The target was a DUF4364 domain-containing protein from an unclassified member of the Eubacteriales, and the binder was a nanobody. The site was a largely helical surface with exposed aromatic and aliphatic side chains among charged ones.

Target sequence, possibly one domain of the protein: MINDLTINKLIILYILTKTNAPMDNSDLVDFMLQNDYSDYFNIQKYLGDLLNSKFIHKINQKRKSYYMITPEGANALEYFTNRIPKDYIDVMNTFCAKFINDYEEVILYNSNIYEYASEKYQLNCSITQNNTEVLNIKFSDLSKEKAENMCECWKNNATLIHEYLKEKLEY

Starting nanobody, numbered sequentially rather than by an antibody scheme: QVQLVESGGGLVQPGGRLRLSCAASGFTFSDYAMQWYRQSPGTERELVAAINIGGRPLDYGDSVKGRFTISRDNAKTTVYLEMNSLKPEDTATYYCSAMDLSDQYWGRGTQVTVSS

A model of the two together, with the target as the first chain:
């Protein structure tokens, strides 16, 4: 009964929507295994399908994969909410309440390279706290090689840059 | 063989009203969310209205909010769009769409023209 592929995807969307916070792979897997909703292989398949549909997105940081709801994913949940049995909702709400209560802030660093004209690139370096973008630094008029090098520098130095800005701007 | 057949389009004066219908067959209608989209030449399709499988309207495009109403009748396997206070800007081909988490189906569209 609970092994319906569609219901399991809705469980993931529900949890990510209600917590409205980055959730790592192990937290999701542990919840679903503890309730016998699925197995490890199928959970990874569901996450892959949801990523391909752009209902969630993923950031890899410090050897962990974090998943976050997108506006499209929250909307998809609204389309199909009636399929989720009430006892599943009660279990999920209990888990989400505990997760939120025990939540430690996760700060995520990301960067994207975007070609906006022929041979002209933009780099956005961003910082997300609790599913909210709190800083975005845009660099324009870059070559591809420069943008790629700066992207790597951001990956290696983002924490130090963030702490420096906090100190100098006193926020 | 999934079919979505729109009807009820036509020519109407500004301030007028129309009711679009989309008759569905070839799938379990009550398992699918239903949507209306529209498209003018040279533009991308835009969402007009959406209704969930339980019959609750989810969203309306900003330009139609308050003027258009989506509803569904599962016994007749039909979704409706009531369009009131029509404006020339509402001129477009209107498409019915049915979706679940795996598939999305489209109708062929019906033309709505609002002109004085």
């Amino acid at each position: 009964m609970i092994n319906d592929l569609t219901i399991n995807k809705l469980i993931i969307l529900y949890i990510l929507t209600k917590t409205n916070a980055p959730m790592d792979n192990s937290d999701l897997v542990d919840f679903m295994l503890q309730n016998d909703y699925s197995d490890y292989f199928n959970i990874q398949k569901y996450l892959g399908d949801l990523l391909n549909s752009k209902f969630i997105h993923k950031i890899n940081q410090k050897r962990k994969s974090y998943y976050m709801i997108t506006p499209e994913g929250a909307n998809a949940l609204e389309y199909f909410t009636n399929r989720i049995p009430k006892d599943y909702i009660d279990v999920m709400n209990t888990f989400c309440a505990k997760f939120i209560n025990d939540y430690e802030e996760v700060i995520l660093y990301n960067s994207n390279i975007y070609e906006y004209a022929s041979e002209k690139y933009q780099l956005n370096c961003s910082i997300t706290q609790n599913n909210t973008e709190v800083l975005n630094i845009k660099f324009s008029d870059l070559s591809k090689e420069k943008a790629e090098n700066m992207c790597e520098c951001w990956k290696n130095n983002a924490t130090l840059i963030h702490e420096y800005l906090k100190e100098k701007l006193e926020y | 063989q999934v079919q979505l057949v729109e009807s009820g389009g036509g020519l109407v004066q500004p301030g007028g009203r129309l009711r679009l219908s989309c008759a569905a067959s070839g799938f379990t209608f009550s398992d699918y969310a239903m949507q209306w989209y529209r498209q003018s030449p040279g533009t991308e399709r835009e969402l007009v209205a959406a209704i969930n499988i339980g019959g609750r309207p989810l969203d309306y495009g900003d330009s139609v909010k308050g003027r258009f109403t989506i509803s569904r009748d599962n016994a007749k396997t039909t979704v409706y769009l009531e369009m009131n206070s029509l404006k020339p800007e509402d001129t477009a081909t209107y498409y019915c769409s049915a979706m679940d988490l795996s598939d999305q189906y489209w109708g062929r569209g019906t033309q709505v023209t609002v002109s004085s």

All structures and outcomes below were computed, and none was tested experimentally.

At the start, all three binding loops (CDRs) converged on the target's Tyr79 and Phe80. CDR1 also reached target Arg83, CDR2 covered the stretch from Glu78 to Arg83, and the binder's Leu101 in CDR3 lay against target Lys9, Leu10 and Phe55.

## Step 1

Ala33Gly with Asp103Asn gave a large predicted gain, and this design became the parent, the basis for further replacements. In CDR1, Ala33 had rested against target Tyr79 and Phe80, which glycine only grazed. Binder Gln35 now packed against Tyr79, although Asp31 lost a backbone hydrogen bond to target Arg83. Position 103 made no lasting contact either way. Removing the methyl group may have let neighbouring residues settle better, but neither replacement was tested alone.

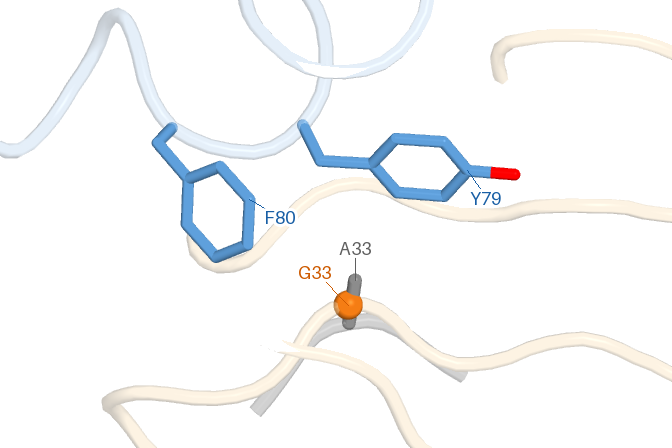
Ala33Gly beside target Tyr79 and Phe80, with the old side chain gray, the new residue orange and the target blue. Each close-up shows one of several predicted models, with close polar atoms joined by dashes; the discussion ignores those that don't recur across predictions.

## Step 2

With Gln35Tyr and Ile51Leu, the nanobody was much less likely to bind, by the model. No reliable complex emerged, leaving only the parent's contacts as evidence. Binder Gln35 had hydrogen-bonded to target Tyr79, whereas Ile51 hardly met it. A bulky tyrosine probably could not reproduce that bond in the same space.

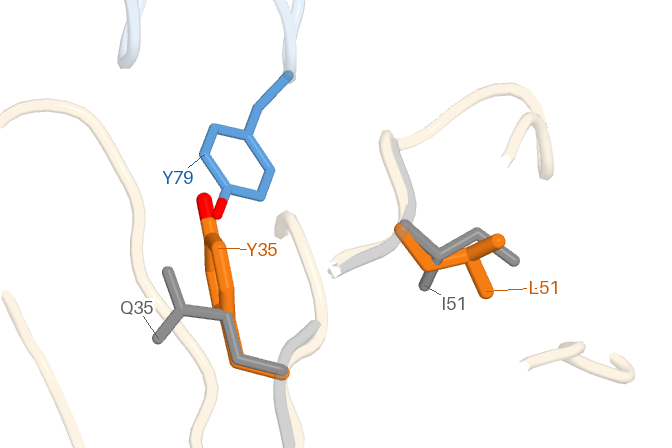
Gln35Tyr and Ile51Leu near target Tyr79, overlaid on the parent's pose.

## Step 3

Ile53Tyr and Asp100Leu were predicted to diminish binding sharply, and the variant's placement was uncertain. Ile53 in CDR2 had formed a backbone hydrogen bond with target Tyr79 and nestled against Phe80, Asn82 and Arg83. Asp100 in CDR3 had also contacted Phe80, so both replacements may have disturbed the fit around that ring.

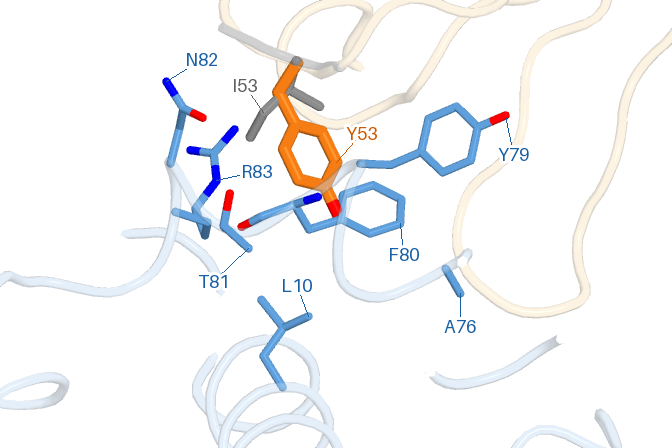
Ile53Tyr overlaid on the parent's pose, near target Tyr79, Phe80, Asn82 and Arg83.

## Step 4

Gly33Pro with Asn52Arg brought a large predicted loss and no dependable pose. Proline would restrict the binder's backbone and add bulk beside target Tyr79 and Phe80. The long, charged arginine may also have been a poor substitute for binder Asn52, which had touched Tyr79 and hydrogen-bonded to target Asn82.

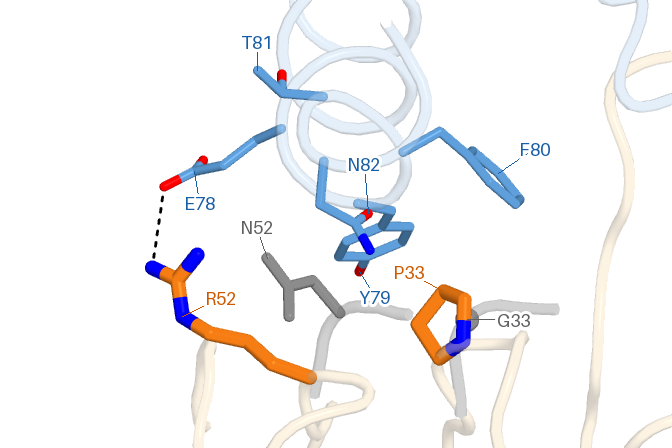
Asn52Arg and Gly33Pro beside target residues Glu78 to Asn82.

## Step 5

The Asp31Gln and Leu58Ser variant was expected to be a much weaker binder, and it could not be placed with confidence. Neutral glutamine could not keep the salt bridge from binder Asp31 to target Arg83. Serine offered little of the nonpolar surface that binder Leu58 had laid over target Glu78 and Tyr79. Either could explain the result.

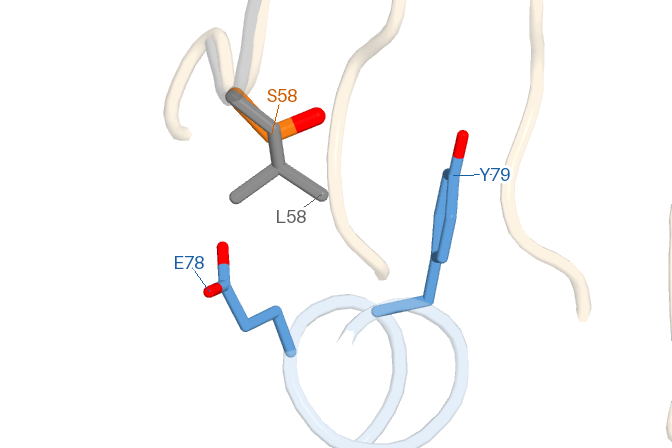
Leu58Ser near target Glu78 and Tyr79, superimposed on the parent's pose.

## Step 6

Met34Phe and Leu101Gln lowered predicted binding greatly, leaving no trustworthy complex. Binder Met34 had scarcely reached the target. Leu101, however, had sat among target Lys9, Leu10, Leu13, Phe55 and Phe80, a mostly hydrophobic patch where a polar amide would probably be costly to bury.

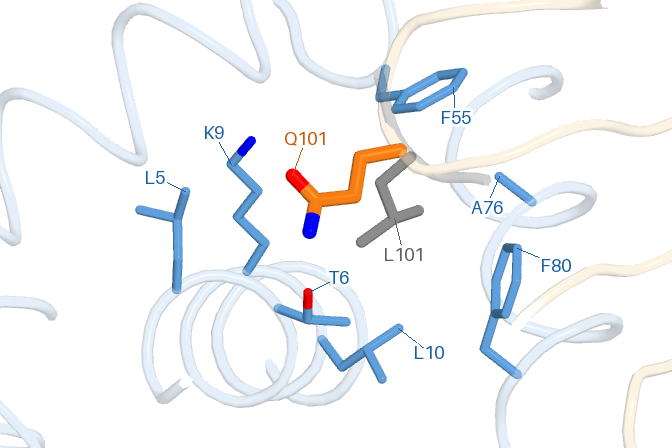
Leu101Gln overlaid on the parent's pose, among target Lys9, Leu10, Phe55 and Phe80.

## Step 7

Tyr32Phe with Ala50Ser was predicted to boost binding, and both entered the parent. Binder Tyr32 had only brushed target Phe80, whereas phenylalanine, lacking the hydroxyl, rested on target Asn3. Ser50 kept alanine's contact with target Tyr79.

The interface spread toward the target's N-terminal loop: binder Thr28 hydrogen-bonded to its Asn3, and binder Asp100 and Leu101 engaged its Asp4 while releasing target Phe80 and Leu13, respectively. This extension plausibly explained the gain.

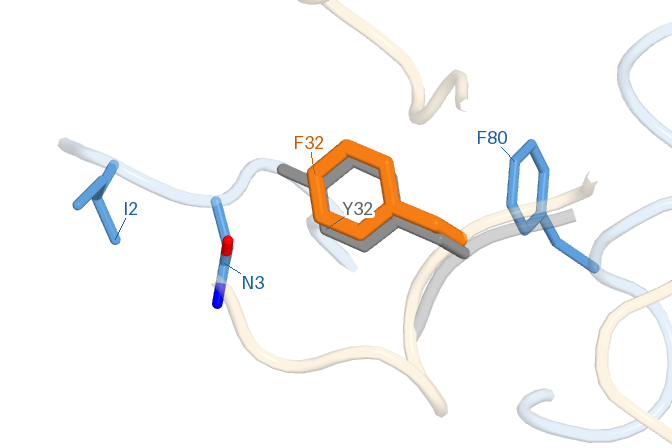
Tyr32Phe beside target Ile2, Asn3 and Phe80.

## Step 8

Gly33Ser and Ile53Phe made binding far less likely, by the model, which found no convincing pose. Serine restored a side chain next to target Tyr79 and Phe80, and phenylalanine put a broad ring where the binder's isoleucine had fitted. Crowding was a possible cause at either position.

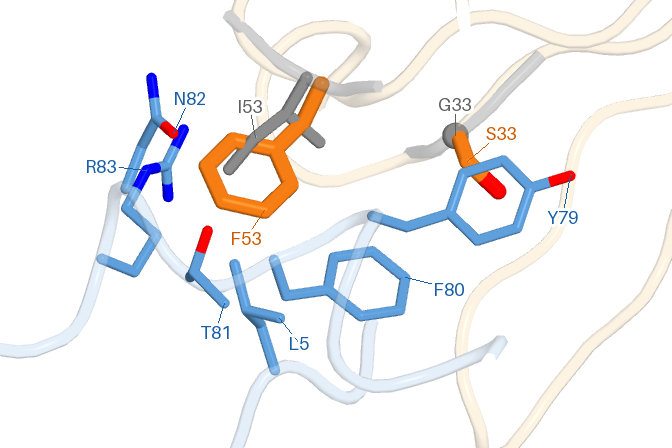
Ile53Phe and Gly33Ser laid onto the parent's pose, near target Tyr79, Phe80 and Arg83.

## Step 9

Ser50Pro with Asn52Lys produced a predicted loss. Both CDR2 positions still contacted target Tyr79, and the lysine added hydrogen bonds to target Thr81 and Asn82. Meanwhile, Thr28, Asp31 and Phe32 in CDR1 lost contacts with target Asn3 or Leu5. The local additions apparently did not repay those more distant losses.

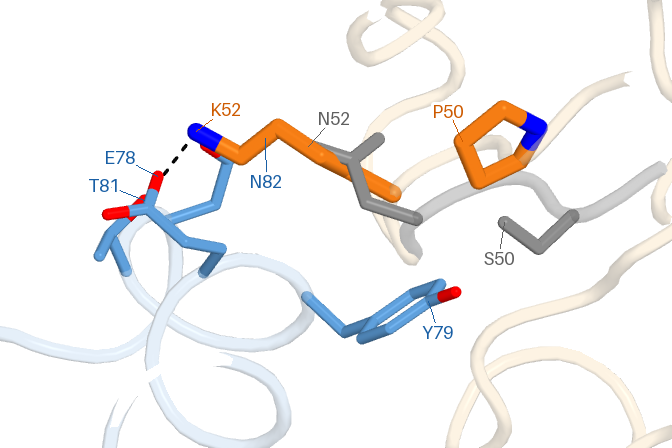
Asn52Lys and Ser50Pro with target Glu78, Tyr79, Thr81 and Asn82.

## Step 10

Asn52Ser and Ser102Leu were expected to yield a far weaker binder. Position 52 stayed against target Tyr79. In CDR3, Ser102 had hydrogen-bonded to target Asp4, but leucine had no hydroxyl to offer and merely skimmed target Lys9. The same CDR1 contacts vanished as in step 9, suggesting a looser hold on the N-terminal loop.

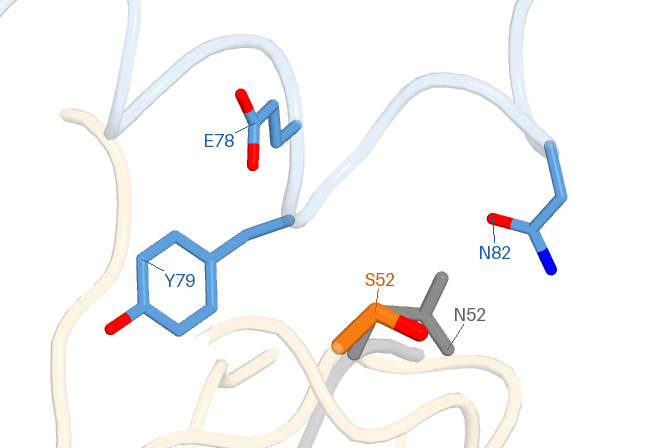
Asn52Ser beside target Glu78, Tyr79 and Asn82.

## Step 11

For Asp31Trp with Gln35Phe, the predicted loss was large and the binding mode unresolved. Binder Asp31 had touched target Leu5 and paired with Arg83, while binder Gln35 had hydrogen-bonded to target Tyr79. The aromatic replacements could supply neither that charge nor that amide, and their bulk may have added to the cost.

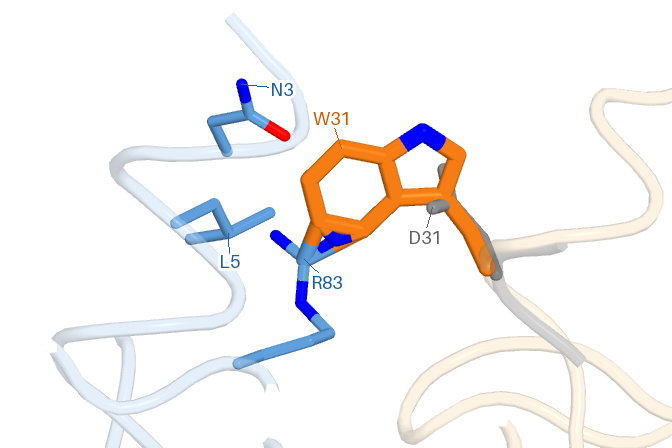
Asp31Trp near target Asn3, Leu5 and Arg83.

## Step 12

Met99Ile and Asn103Ala, both in CDR3, were predicted to diminish binding. Isoleucine retained methionine's contact with target Tyr79, while alanine gave up a faint contact with the N-terminal loop. Binder Asp100 regained target Phe80 but lost its hydrogen bond to Asp4, and CDR1 lost contacts with target Asn3 and Leu5. The cost thus seemed indirect.

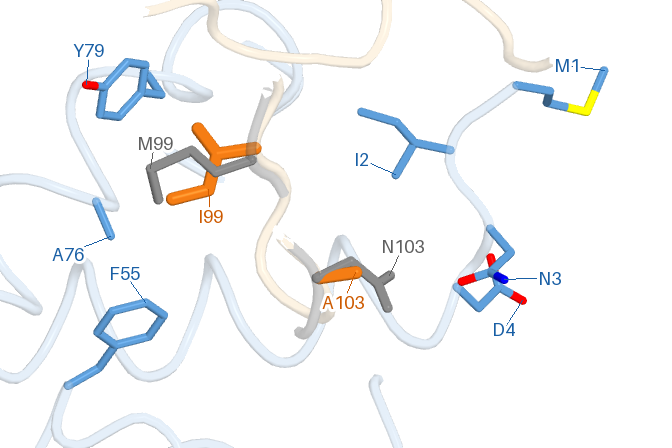
Met99Ile and Asn103Ala with target Met1 to Asp4, Phe55, Ala76 and Tyr79.

## Step 13

Gly33Gln with Arg56Ser left the nanobody much less likely to bind, by the model, and without a credible pose. Binder Arg56 had been only marginally in touch with target Glu78. Glutamine crowding target Tyr79 and Phe80 therefore seemed the likelier cause, though the lost positive charge could also have mattered.

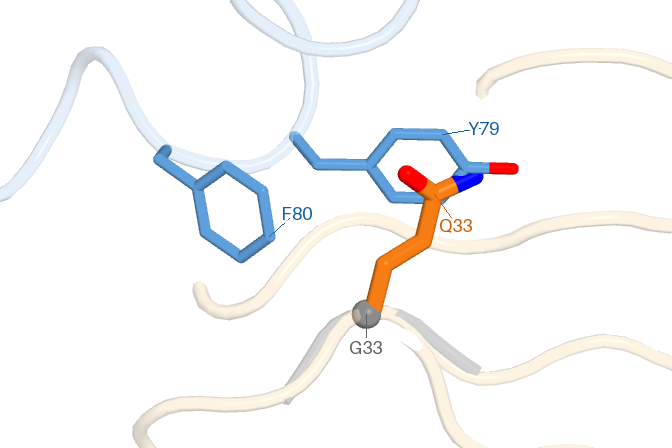
Gly33Gln superimposed on the parent's pose, beside target Tyr79 and Phe80.

## Step 14

Gly26Tyr and Leu101Ile caused a steep predicted loss, with no well-defined complex. Binder Leu101 had fitted against target Asp4, Leu5, Lys9, Leu10 and Phe80, its backbone bonding to Asp4 and Ser53. Isoleucine branches nearer the backbone and might have spoiled that fit. Alternatively, replacing the flexible Gly26, near target Ile2, might have distorted CDR1.

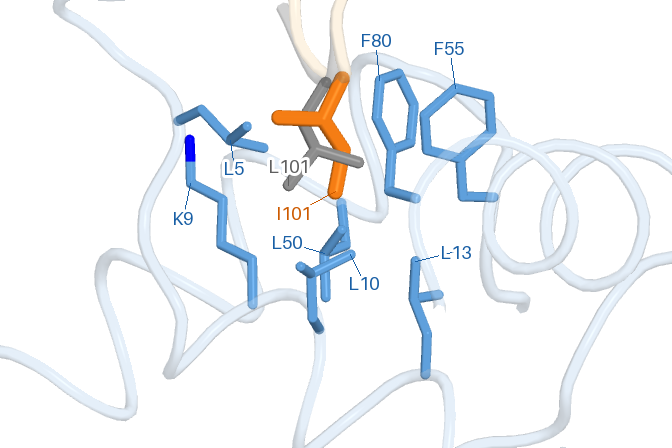
Leu101Ile among target Leu5, Lys9, Leu10, Phe55 and Phe80.

## Step 15

The Phe27Pro and Ile53Ser variant was expected to bind far more weakly. Binder Ser53 kept the backbone bond to target Tyr79 and added hydrogen bonds to Tyr79 and Asn82, but lost isoleucine's packing against target Phe80, Asn82 and Arg83. Proline gave up a glancing contact with target Asn3, and binder Thr28 and Leu101 also shed N-terminal contacts. The extra hydrogen bonds apparently could not compensate.

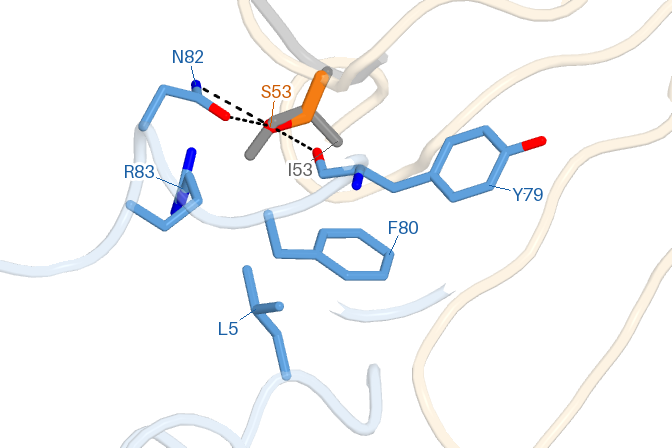
Ile53Ser with target Leu5, Tyr79, Phe80, Asn82 and Arg83.

## Step 16

Gln104Arg with Tyr105Phe gave a predicted gain, and the variant became the parent. Position 104 had no persistent contact before or after. In CDR3, Tyr105 had hydrogen-bonded to the backbone of target Ile2, whereas phenylalanine packed against that hydrophobic residue. Binder Phe27 joined it, and Thr28 traded its hydrogen bond with target Asn3 for packing there and a backbone bond to Ile2. Better enclosure of Ile2 was a plausible explanation.

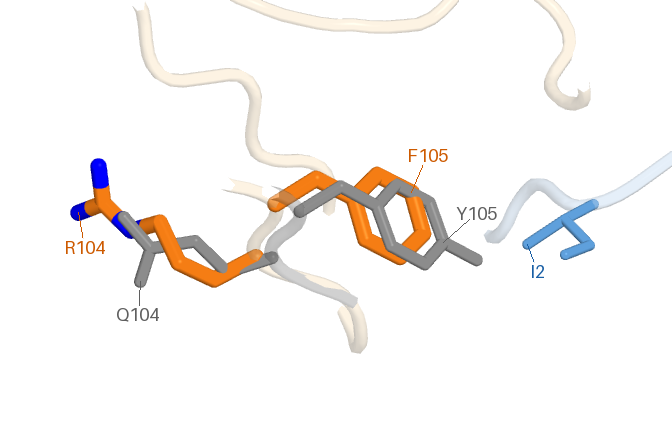
Tyr105Phe and Gln104Arg with target Ile2.

## Step 17

Asp100Gly and Ser102His were predicted to weaken binding severely. Both original CDR3 residues had hydrogen-bonded to target Asp4. Glycine now only brushed target Phe55 and Phe80, while histidine bonded to target Lys9 instead. Binder Phe27 and Thr28 also lost contacts with target Ile2 or Asn3, suggesting that CDR1 and CDR3 had held the N-terminal loop together.

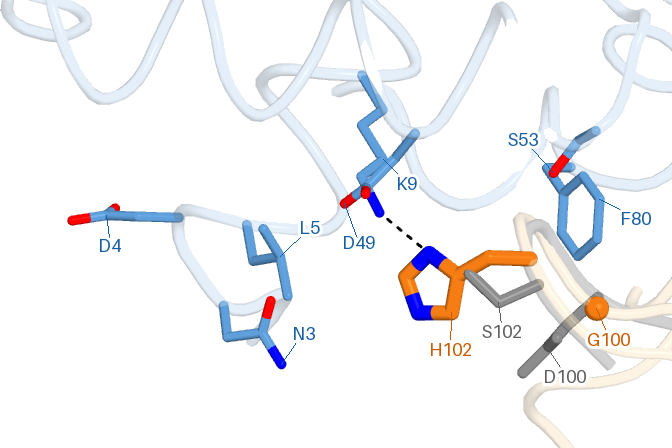
Ser102His and Asp100Gly near target Asn3, Asp4, Lys9 and Phe80.

## What the target wanted from a binder

The best design came from step 16 and carried Tyr32Phe, Ala33Gly, Ala50Ser, Asp103Asn, Gln104Arg and Tyr105Phe. Its interface was modelled with confidence, and it was expected to be a much stronger binder than the starting nanobody.

Final sequence: QVQLVESGGGLVQPGGRLRLSCAASGFTFSDFGMQWYRQSPGTERELVASINIGGRPLDYGDSVKGRFTISRDNAKTTVYLEMNSLKPEDTATYYCSAMDLSNRFWGRGTQVTVSS

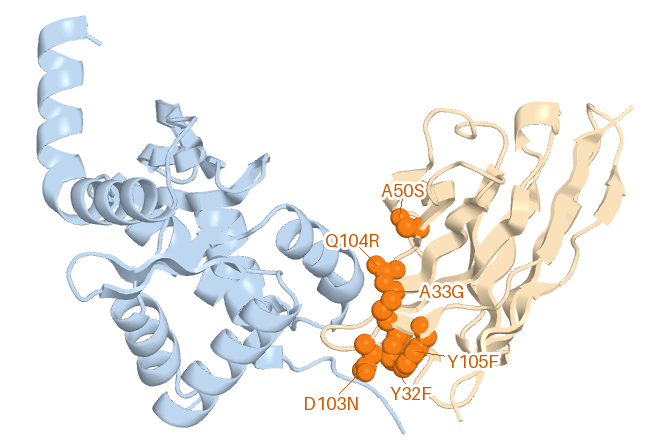
The final complex, with the target pale blue, the binder pale orange and side chains differing from the start as orange spheres.

Because replacements came in pairs, individual preferences remained inferences. Around target Tyr79 and Phe80, the predictions favored a binder with glycine at 33, a hydrogen-bonding glutamine at 35, a small residue at 50, asparagine at 52, and nonpolar Ile53, Leu58 and Met99. They also favored an acid at 31 facing target Arg83 and leucine at 101 in the hydrophobic patch. Along the target's N-terminal loop, they favored polar binder residues Asp100 and Ser102 at its Asp4, with Thr28 and phenylalanines at 27, 32 and 105 around its Ile2 and Asn3.

The predictions disfavored pairs that put bulk at binder position 33, aromatic rings at 35 or 53, or polar groups in place of Ile53, Leu58 or Leu101. They also disfavored new hydrogen bonds gained at the expense of the hold on the N-terminal loop.